The target is the 2-isopropylmalate synthase LeuA allosteric (dimerisation) domain-containing protein from bacteria.

Target sequence: MPERPVIVHVQESLEGGDVRVTVTLSWEDEEFSGQAVGGTGDSTLPRLVGEATLHAIEKVAHDAITLDLSAVATQELGDVRIALAQVDITNLSERFVGSAVIRDDDPSLATVRAVLDALNRRISLLDS

Starting minibinder sequence: GRLSLVFDPKTHTATFTRHPEEDDGIRRTSSRVLAESQRLLRENPDGSPEAIRQALQDIMAANRLPQ

Computed backbone of the complex, before any changes:
């Protein structure tokens, strides 16, 4: 039995002056994608990646939950950097925080993992 | 994971795909890669597809993470 969705890929498409981020997750041998659009800046891109991830998770749950990314941050803890994501399950009035260590100077991938970590306690909502 | 690039000359759109579960190599796009690529596309609206694709690959290679 899978314990959480698996990250298949993260895509960034440069469309005029914007970037479209697509995150694709795999759950029970099926793929689900979510998207967000915005700018390429260091303060913007992690939020877009987190939003795209939430949209993919909503599809894994077949829209049974409504998610909001209320905060994204990067923080130093000793000699490591960590990504933090605050996620609301708005239709259940619940809030969770997730974290992941930033590896290979890749805060975007760490943000995907932080969002998944935040929702790990409610992974049962993904079962059909 | 592997980073791959597709350039669609019809829409003048570059797409970077990160595959985090594949072999070592270029593992990410970054704000720098995206900003440099965006500038390249904006400054070369009539560039040949082959030249643009090569320049995008050069941007990716120049911004590769250390092993």

All structures and binding changes described here are computational predictions rather than measurements.

The first trial changes the binder's serine 31 to isoleucine and leucine 65 to lysine, and the complex is predicted to form less readily. Ser31, in the first helix, hydrogen-bonds to target Asp42, which an isoleucine side chain cannot do. Leu65, in a loop, rests against target Asp104, whereas lysine finds no lasting partner despite its complementary charge. Either loss could matter, and the starting design remains the parent sequence.

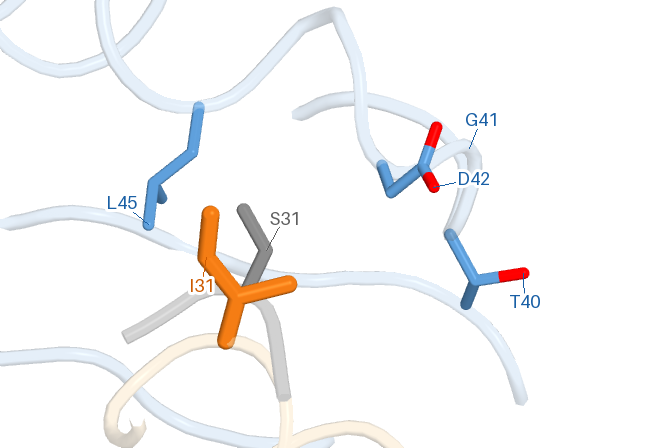
Serine 31 (gray) to isoleucine (orange), with target Thr40, Gly41, Asp42 and Leu45 in blue. Throughout, dashed lines are the polar contacts of just the one model drawn; the description keeps to bonds found in a majority of the models.

With leucine 34 to phenylalanine and serine 37 to phenylalanine, predicted binding worsens sharply. Leu34, on the first helix, nestles among target Glu12, Leu14, Thr40 and Leu45, while Ser37 grazes target Leu14. The variant cannot be placed reliably on the target, so crowding by the two rings is only a possible explanation.

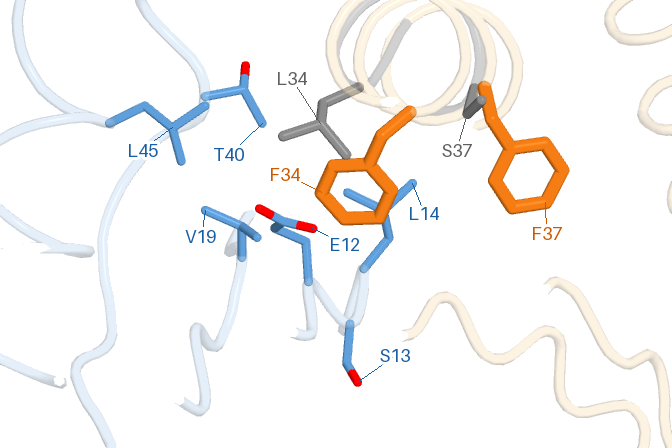
Leucine 34 and serine 37 to phenylalanine, overlaid on the earlier pose near target Glu12, Leu14, Thr40 and Leu45.

The binder bearing threonine 13 to aspartate and glutamine 38 to threonine is predicted to underperform the parent sequence. Asp13, on the second strand, brings a negative charge close to target Glu15. In the first helix, Thr38 touches target Thr40 but gives up glutamine's hydrogen bond to the backbone of target Gly17. Charge repulsion and shorter reach are both plausible costs.

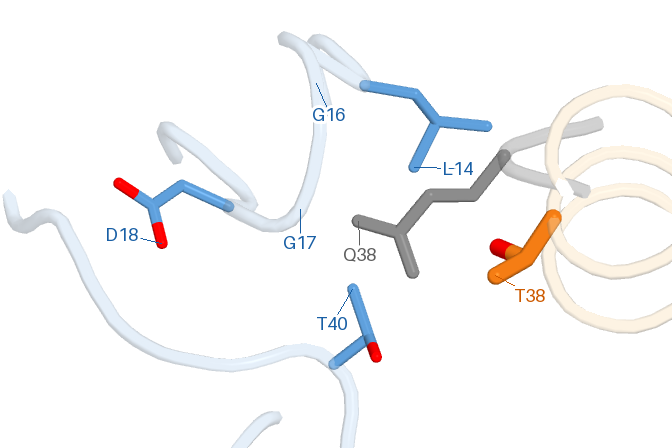
Glutamine 38 to threonine, with target Leu14, Gly17 and Thr40.

There is reason to expect that serine 30 to proline and alanine 61 to glutamate make binding much stronger. Ser30 has no stable partner, but Pro30 sits against target Asp106, and proline may also steady the start of the first helix. Position 61, in the second helix, makes no lasting contact in either form. Elsewhere, binder Glu21 meets target Val6, and the salt bridge to target Asp105 passes from binder Arg28 to Arg32. The mutations are not tested separately, and both enter the parent sequence.

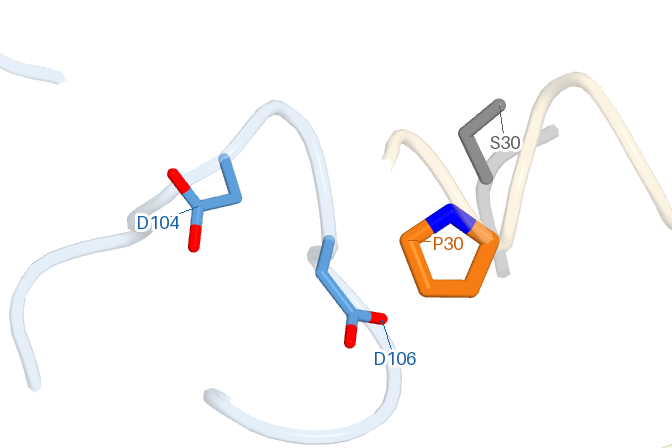
Serine 30 to proline near target Asp104 and Asp106, with the old binder overlaid on the new pose.

Given serine 37 to methionine, the variant is expected to fall far short of the parent sequence in binding. The small serine only brushes target Leu14, and with methionine no dependable binding arrangement emerges. Together with the earlier phenylalanine variant, this suggests that position 37 has little room for bulk.

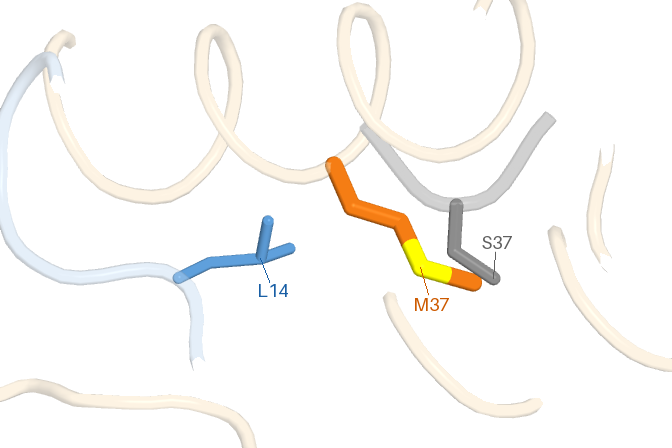
Serine 37 to methionine, beside target Leu14.

Upon mutation of proline 20 to leucine, the complex is predicted to form more readily. In the loop after the second strand, Pro20 contacts target Ile7. Leucine extends that contact to target Val8, His9 and Leu109 and adds a backbone hydrogen bond with Val8, while binder His19 gains a hydrogen bond to target His9. Unlike proline, leucine has a backbone NH to donate, which probably helps extend the pairing between binder and target strands. Leu20 is carried forward.

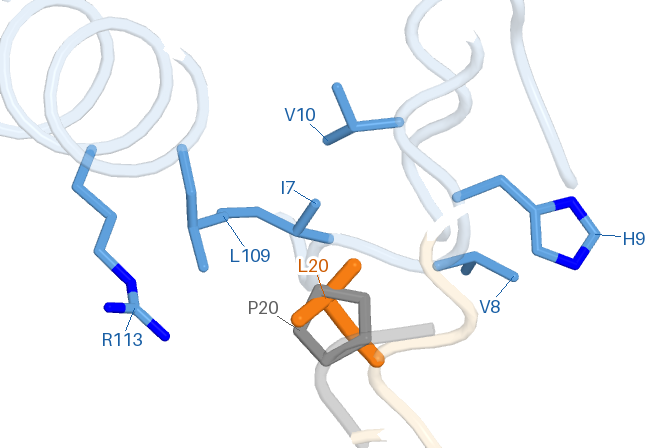
Proline 20 to leucine, with target Ile7, Val8, His9 and Leu109.

Modelled binding with arginine 18 to tyrosine and glutamine 38 to arginine worsens. Arg18, on the second strand, lies against target Val10 and forms salt bridges with target Glu12 and Asp106. Tyrosine retains only the backbone hydrogen bond to Val10. Arg38 adds contact with target Thr40, but binder His19 loses its hydrogen bond. Removing a positive charge from between two acids is a likely cost, though it is not isolated here.

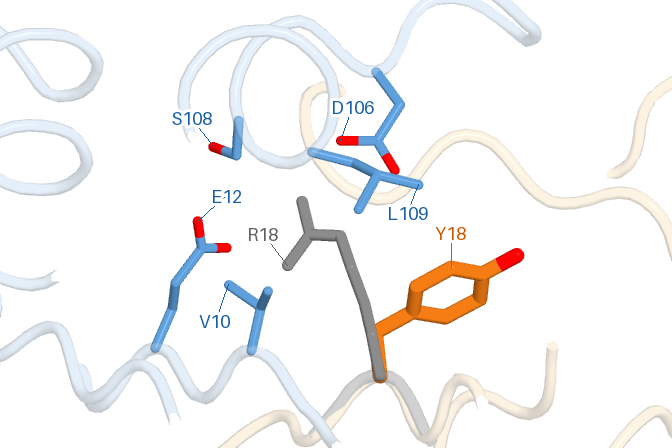
Arginine 18 to tyrosine, with target Val10, Glu12 and Asp106.

The binder bearing histidine 19 to tyrosine and arginine 28 to tyrosine is computed to underperform the parent sequence by a wide margin. At the end of the second strand, Tyr19 still touches target His9 but lacks histidine's hydrogen bond to it. Loop position 28 only skims target Asp104 either way. Binder Leu20 also loses its packing against target Val8 and His9, though which change matters is unclear.

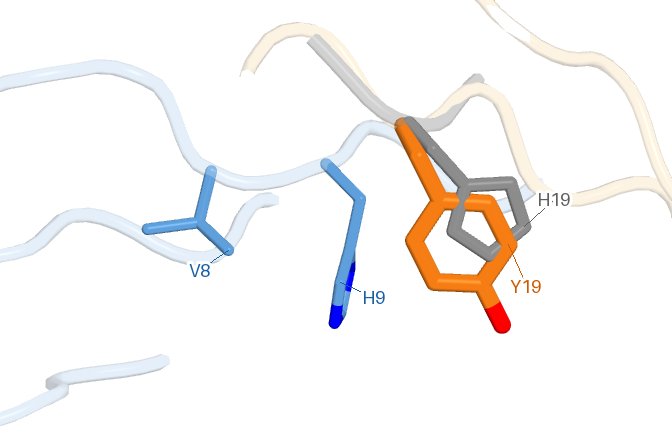
Histidine 19 to tyrosine, with target Val8 and His9.

Changing arginine 18 to isoleucine and proline 30 to asparagine is expected to make binding much weaker. Both original residues engage target Asp106, and Arg18 also pairs with target Glu12. Isoleucine cannot form salt bridges, and asparagine lacks proline's rigid ring. These explanations rest on chemistry alone, since the variant's position on the target is uncertain.

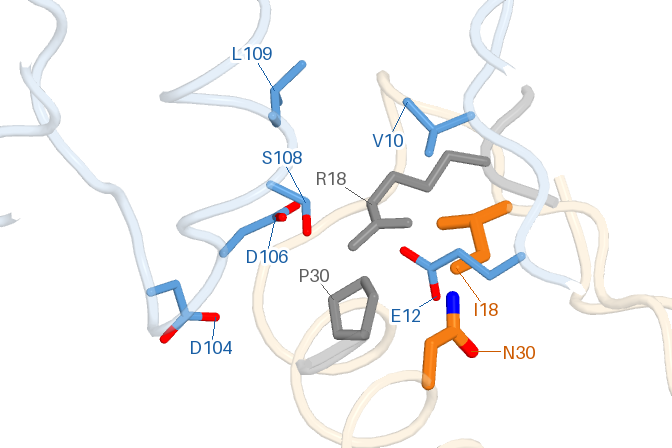
Arginine 18 to isoleucine and proline 30 to asparagine, with target Val10, Glu12, Asp104 and Asp106.

Given glutamine 38 to valine, predicted binding falls far short of the parent sequence. Valine keeps the contact with target Leu14 and adds target Thr40, while the hydrogen bond between binder His19 and target His9 disappears. The local contacts do not explain so large a drop. One possibility is that valine, which branches close to the backbone, suits the helix poorly.

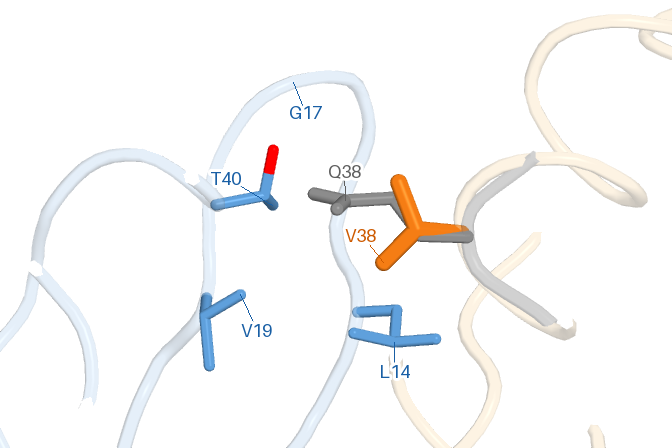
Glutamine 38 to valine, with target Leu14, Gly17, Val19 and Thr40.

Upon mutation of arginine 27 to tyrosine and arginine 28 to tyrosine, the complex is predicted to form much less readily. Loop residue Arg27 makes a salt bridge with target Asp104, which tyrosine replaces with uncharged contact. Position 28 stays peripheral, and binder Leu20 again loses packing against target Val8 and His9. Removing two positive charges beside an acidic target loop may account for the decline.

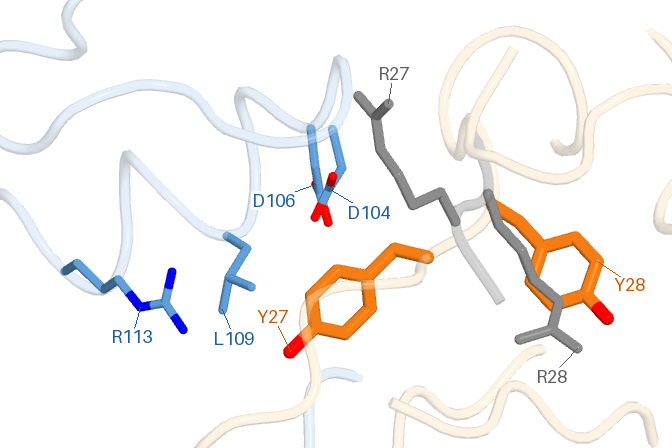
Arginines 27 and 28 to tyrosine near target Asp104 and Asp106, with the old binder overlaid on the new pose.

With histidine 19 to tyrosine and glutamine 38 to arginine, computed binding worsens greatly. Arg38 keeps touching target Leu14 and also reaches target Thr40, hydrogen-bonding to its backbone. Tyr19 again lacks the hydrogen bond to target His9. A bond gained in one place evidently need not repay changes elsewhere, although either mutation could carry the penalty.

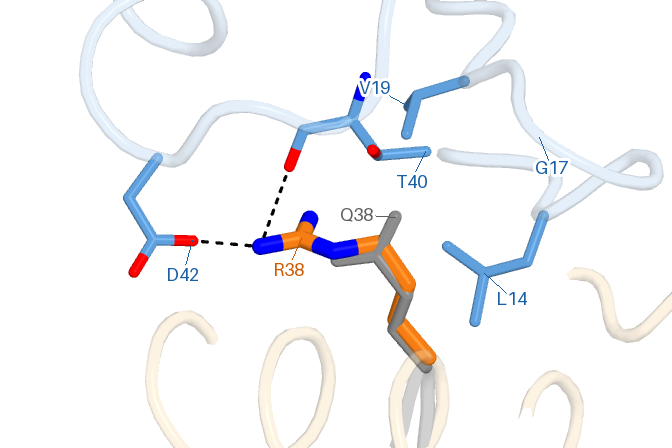
Glutamine 38 to arginine, with target Leu14, Thr40 and Asp42.

The binder bearing arginine 28 to valine and glutamine 38 to alanine is expected to underperform the parent sequence. Little changes locally: Val28 grazes target Asp104, and Ala38 still meets target Leu14. Along the second strand, however, Thr15 loses packing with target Ser13, and Thr17 and His19 lose interactions with target His9. Other contacts appear, including binder Phe16 against target Leu14, so no single cause stands out.

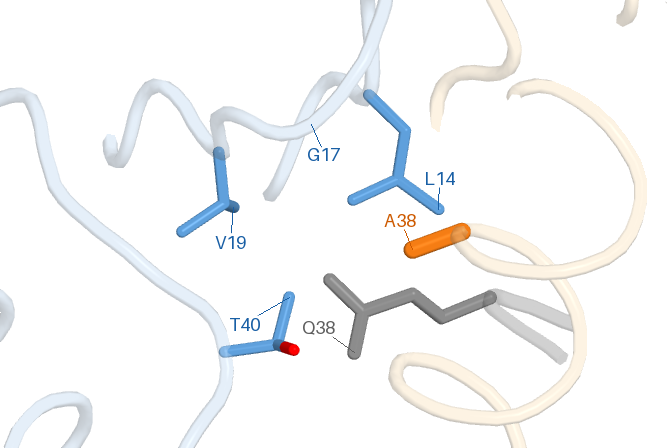
Glutamine 38 to alanine, with target Leu14, Gly17, Val19 and Thr40.

There is reason to expect that valine 6 to glutamate and histidine 19 to tyrosine make binding weaker. Position 6, on the first strand, has no persistent target contact before or after. Tyr19 once more forfeits the hydrogen bond to target His9, and binder Leu20 loses contact with that residue too. The recurring decline with Tyr19 suggests a preference for histidine, though a second mutation is present each time.

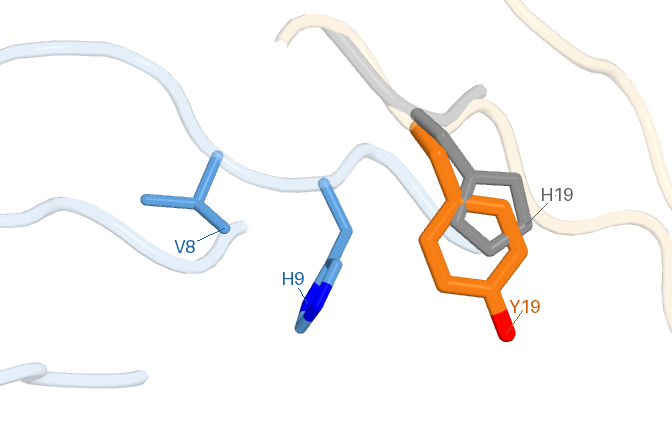
Histidine 19 to tyrosine, beside target Val8 and His9.

Given glycine 1 to glutamine and arginine 28 to tyrosine, the variant is expected to surpass the parent sequence in binding. Gln1 only brushes target Leu109, and Tyr28 stays at the fringe of target Asp104. The benefit may be indirect, as binder Arg18 gains a hydrogen bond to the backbone of target Val10 and contact with target Leu109. Binder Leu20 loses packing against target Val8 and His9, as in the earlier Tyr28 variants, so that loss alone is unlikely to explain their decline. Both mutations join the parent sequence, with their separate effects unknown.

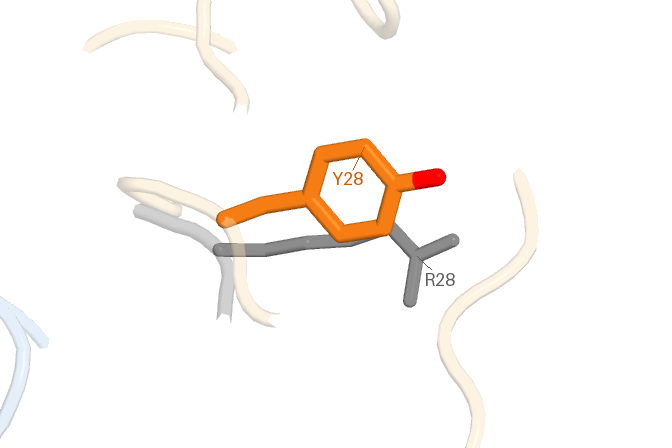
Arginine 28 to tyrosine, with no target residue near enough to be drawn.

Upon mutation of glutamine 38 to methionine, the complex is predicted to form about as readily. In the current parent sequence, Gln38 lies against target Leu14 and Thr40 and hydrogen-bonds to the latter. Methionine preserves both contacts without the bond, suggesting that a long, uncharged side chain matters more here than a polar tip. Glutamine is retained.

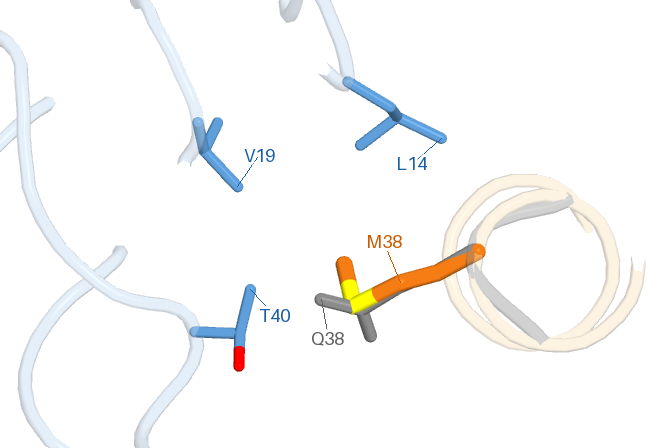
Glutamine 38 to methionine, with target Leu14, Val19 and Thr40.

Predicted binding with glutamate 21 to leucine and leucine 34 to alanine worsens. In the loop, Leu21 keeps the contact with target Val8 and removes a negative charge near target Glu31, which looks helpful. Ala34, however, scarcely reaches target Glu12, where leucine fits closely, and binder Arg18 loses its added hydrogen bond to target Val10. These losses may outweigh any relief from repulsion.

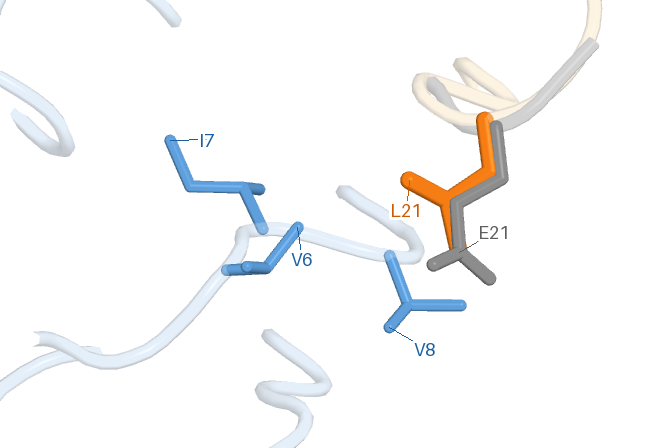
Glutamate 21 to leucine, with target Val6, Ile7 and Val8.

The binder bearing leucine 20 to tryptophan and tyrosine 28 to arginine is predicted to underperform the parent sequence substantially. Trp20 keeps the backbone bond with target Val8 and contact with target Leu109, but trades target Ile7 for Arg113. Binder Arg18 and Glu21 both lose contacts, while the restored Arg28 remains marginal. The large ring may unsettle its neighbours, although the reversion could also contribute.

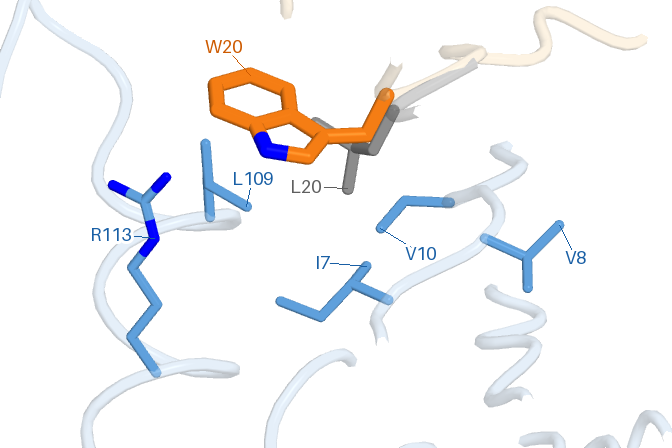
Leucine 20 to tryptophan, with target Ile7, Val8, Leu109 and Arg113.

Changing proline 30 to serine and leucine 34 to valine is expected to make binding weaker. Close contacts from Pro30 to target Asp106 and from Leu34 to target Glu12 become glancing ones. Binder Arg18 also loses its added bond to target Val10 and its contact with target Leu109. The smaller side chains probably seat the helix less snugly, and neither is kept.

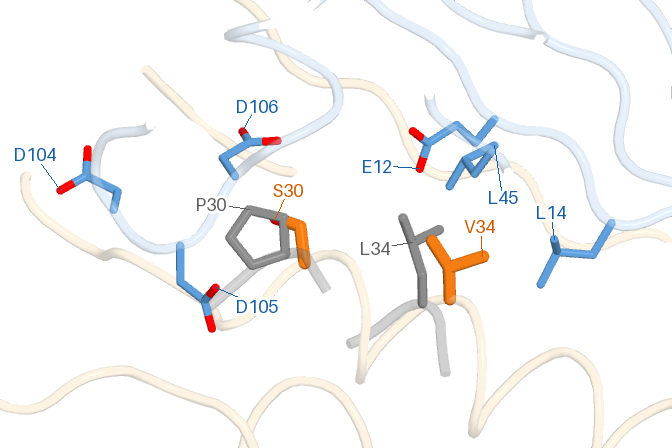
Proline 30 to serine and leucine 34 to valine, with target Glu12, Leu14, Asp105 and Asp106.

The best design overall combines glycine 1 to glutamine, proline 20 to leucine, arginine 28 to tyrosine, serine 30 to proline and alanine 61 to glutamate. It is predicted to bind far better than the starting design, and its interface is modelled with confidence.

Final sequence: QRLSLVFDPKTHTATFTRHLEEDDGIRYTPSRVLAESQRLLRENPDGSPEAIRQALQDIMEANRLPQ

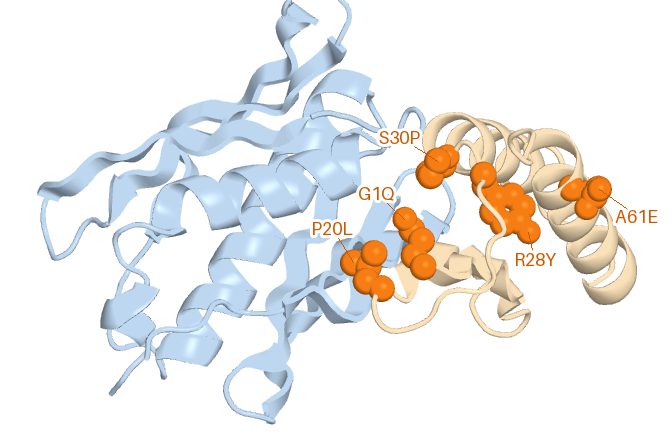
The final complex, with the target in pale blue, the binder in pale orange and the mutated side chains as orange spheres.

Against this target, the predictions favor a binder that pairs a strand with the target's own, through backbone hydrogen bonds from positions 14, 16, 18 and 20 to target Leu14, Glu12, Val10 and Val8. Binder Thr15 and Thr17 add hydrogen bonds to target Ser13 and Gln11. The preferred side chains are arginine at 18, between target Glu12 and Asp106, histidine at 19, against target His9, and leucine at 20, on the hydrophobic target residues Ile7 and Leu109.

Beside the target's acidic loop, the predictions favor a positive charge at binder position 27 and proline at 30. Along the helix, they favor leucine at 34, a small residue at 37, and glutamine or methionine at 38. Single mutations argue most clearly against proline at 20, methionine at 37 and valine at 38. Paired mutations suggest, less certainly, avoiding the loss of Arg18 or Arg27, an acid at 13, tyrosine at 19, tryptophan at 20, and anything much larger or smaller than leucine at 34.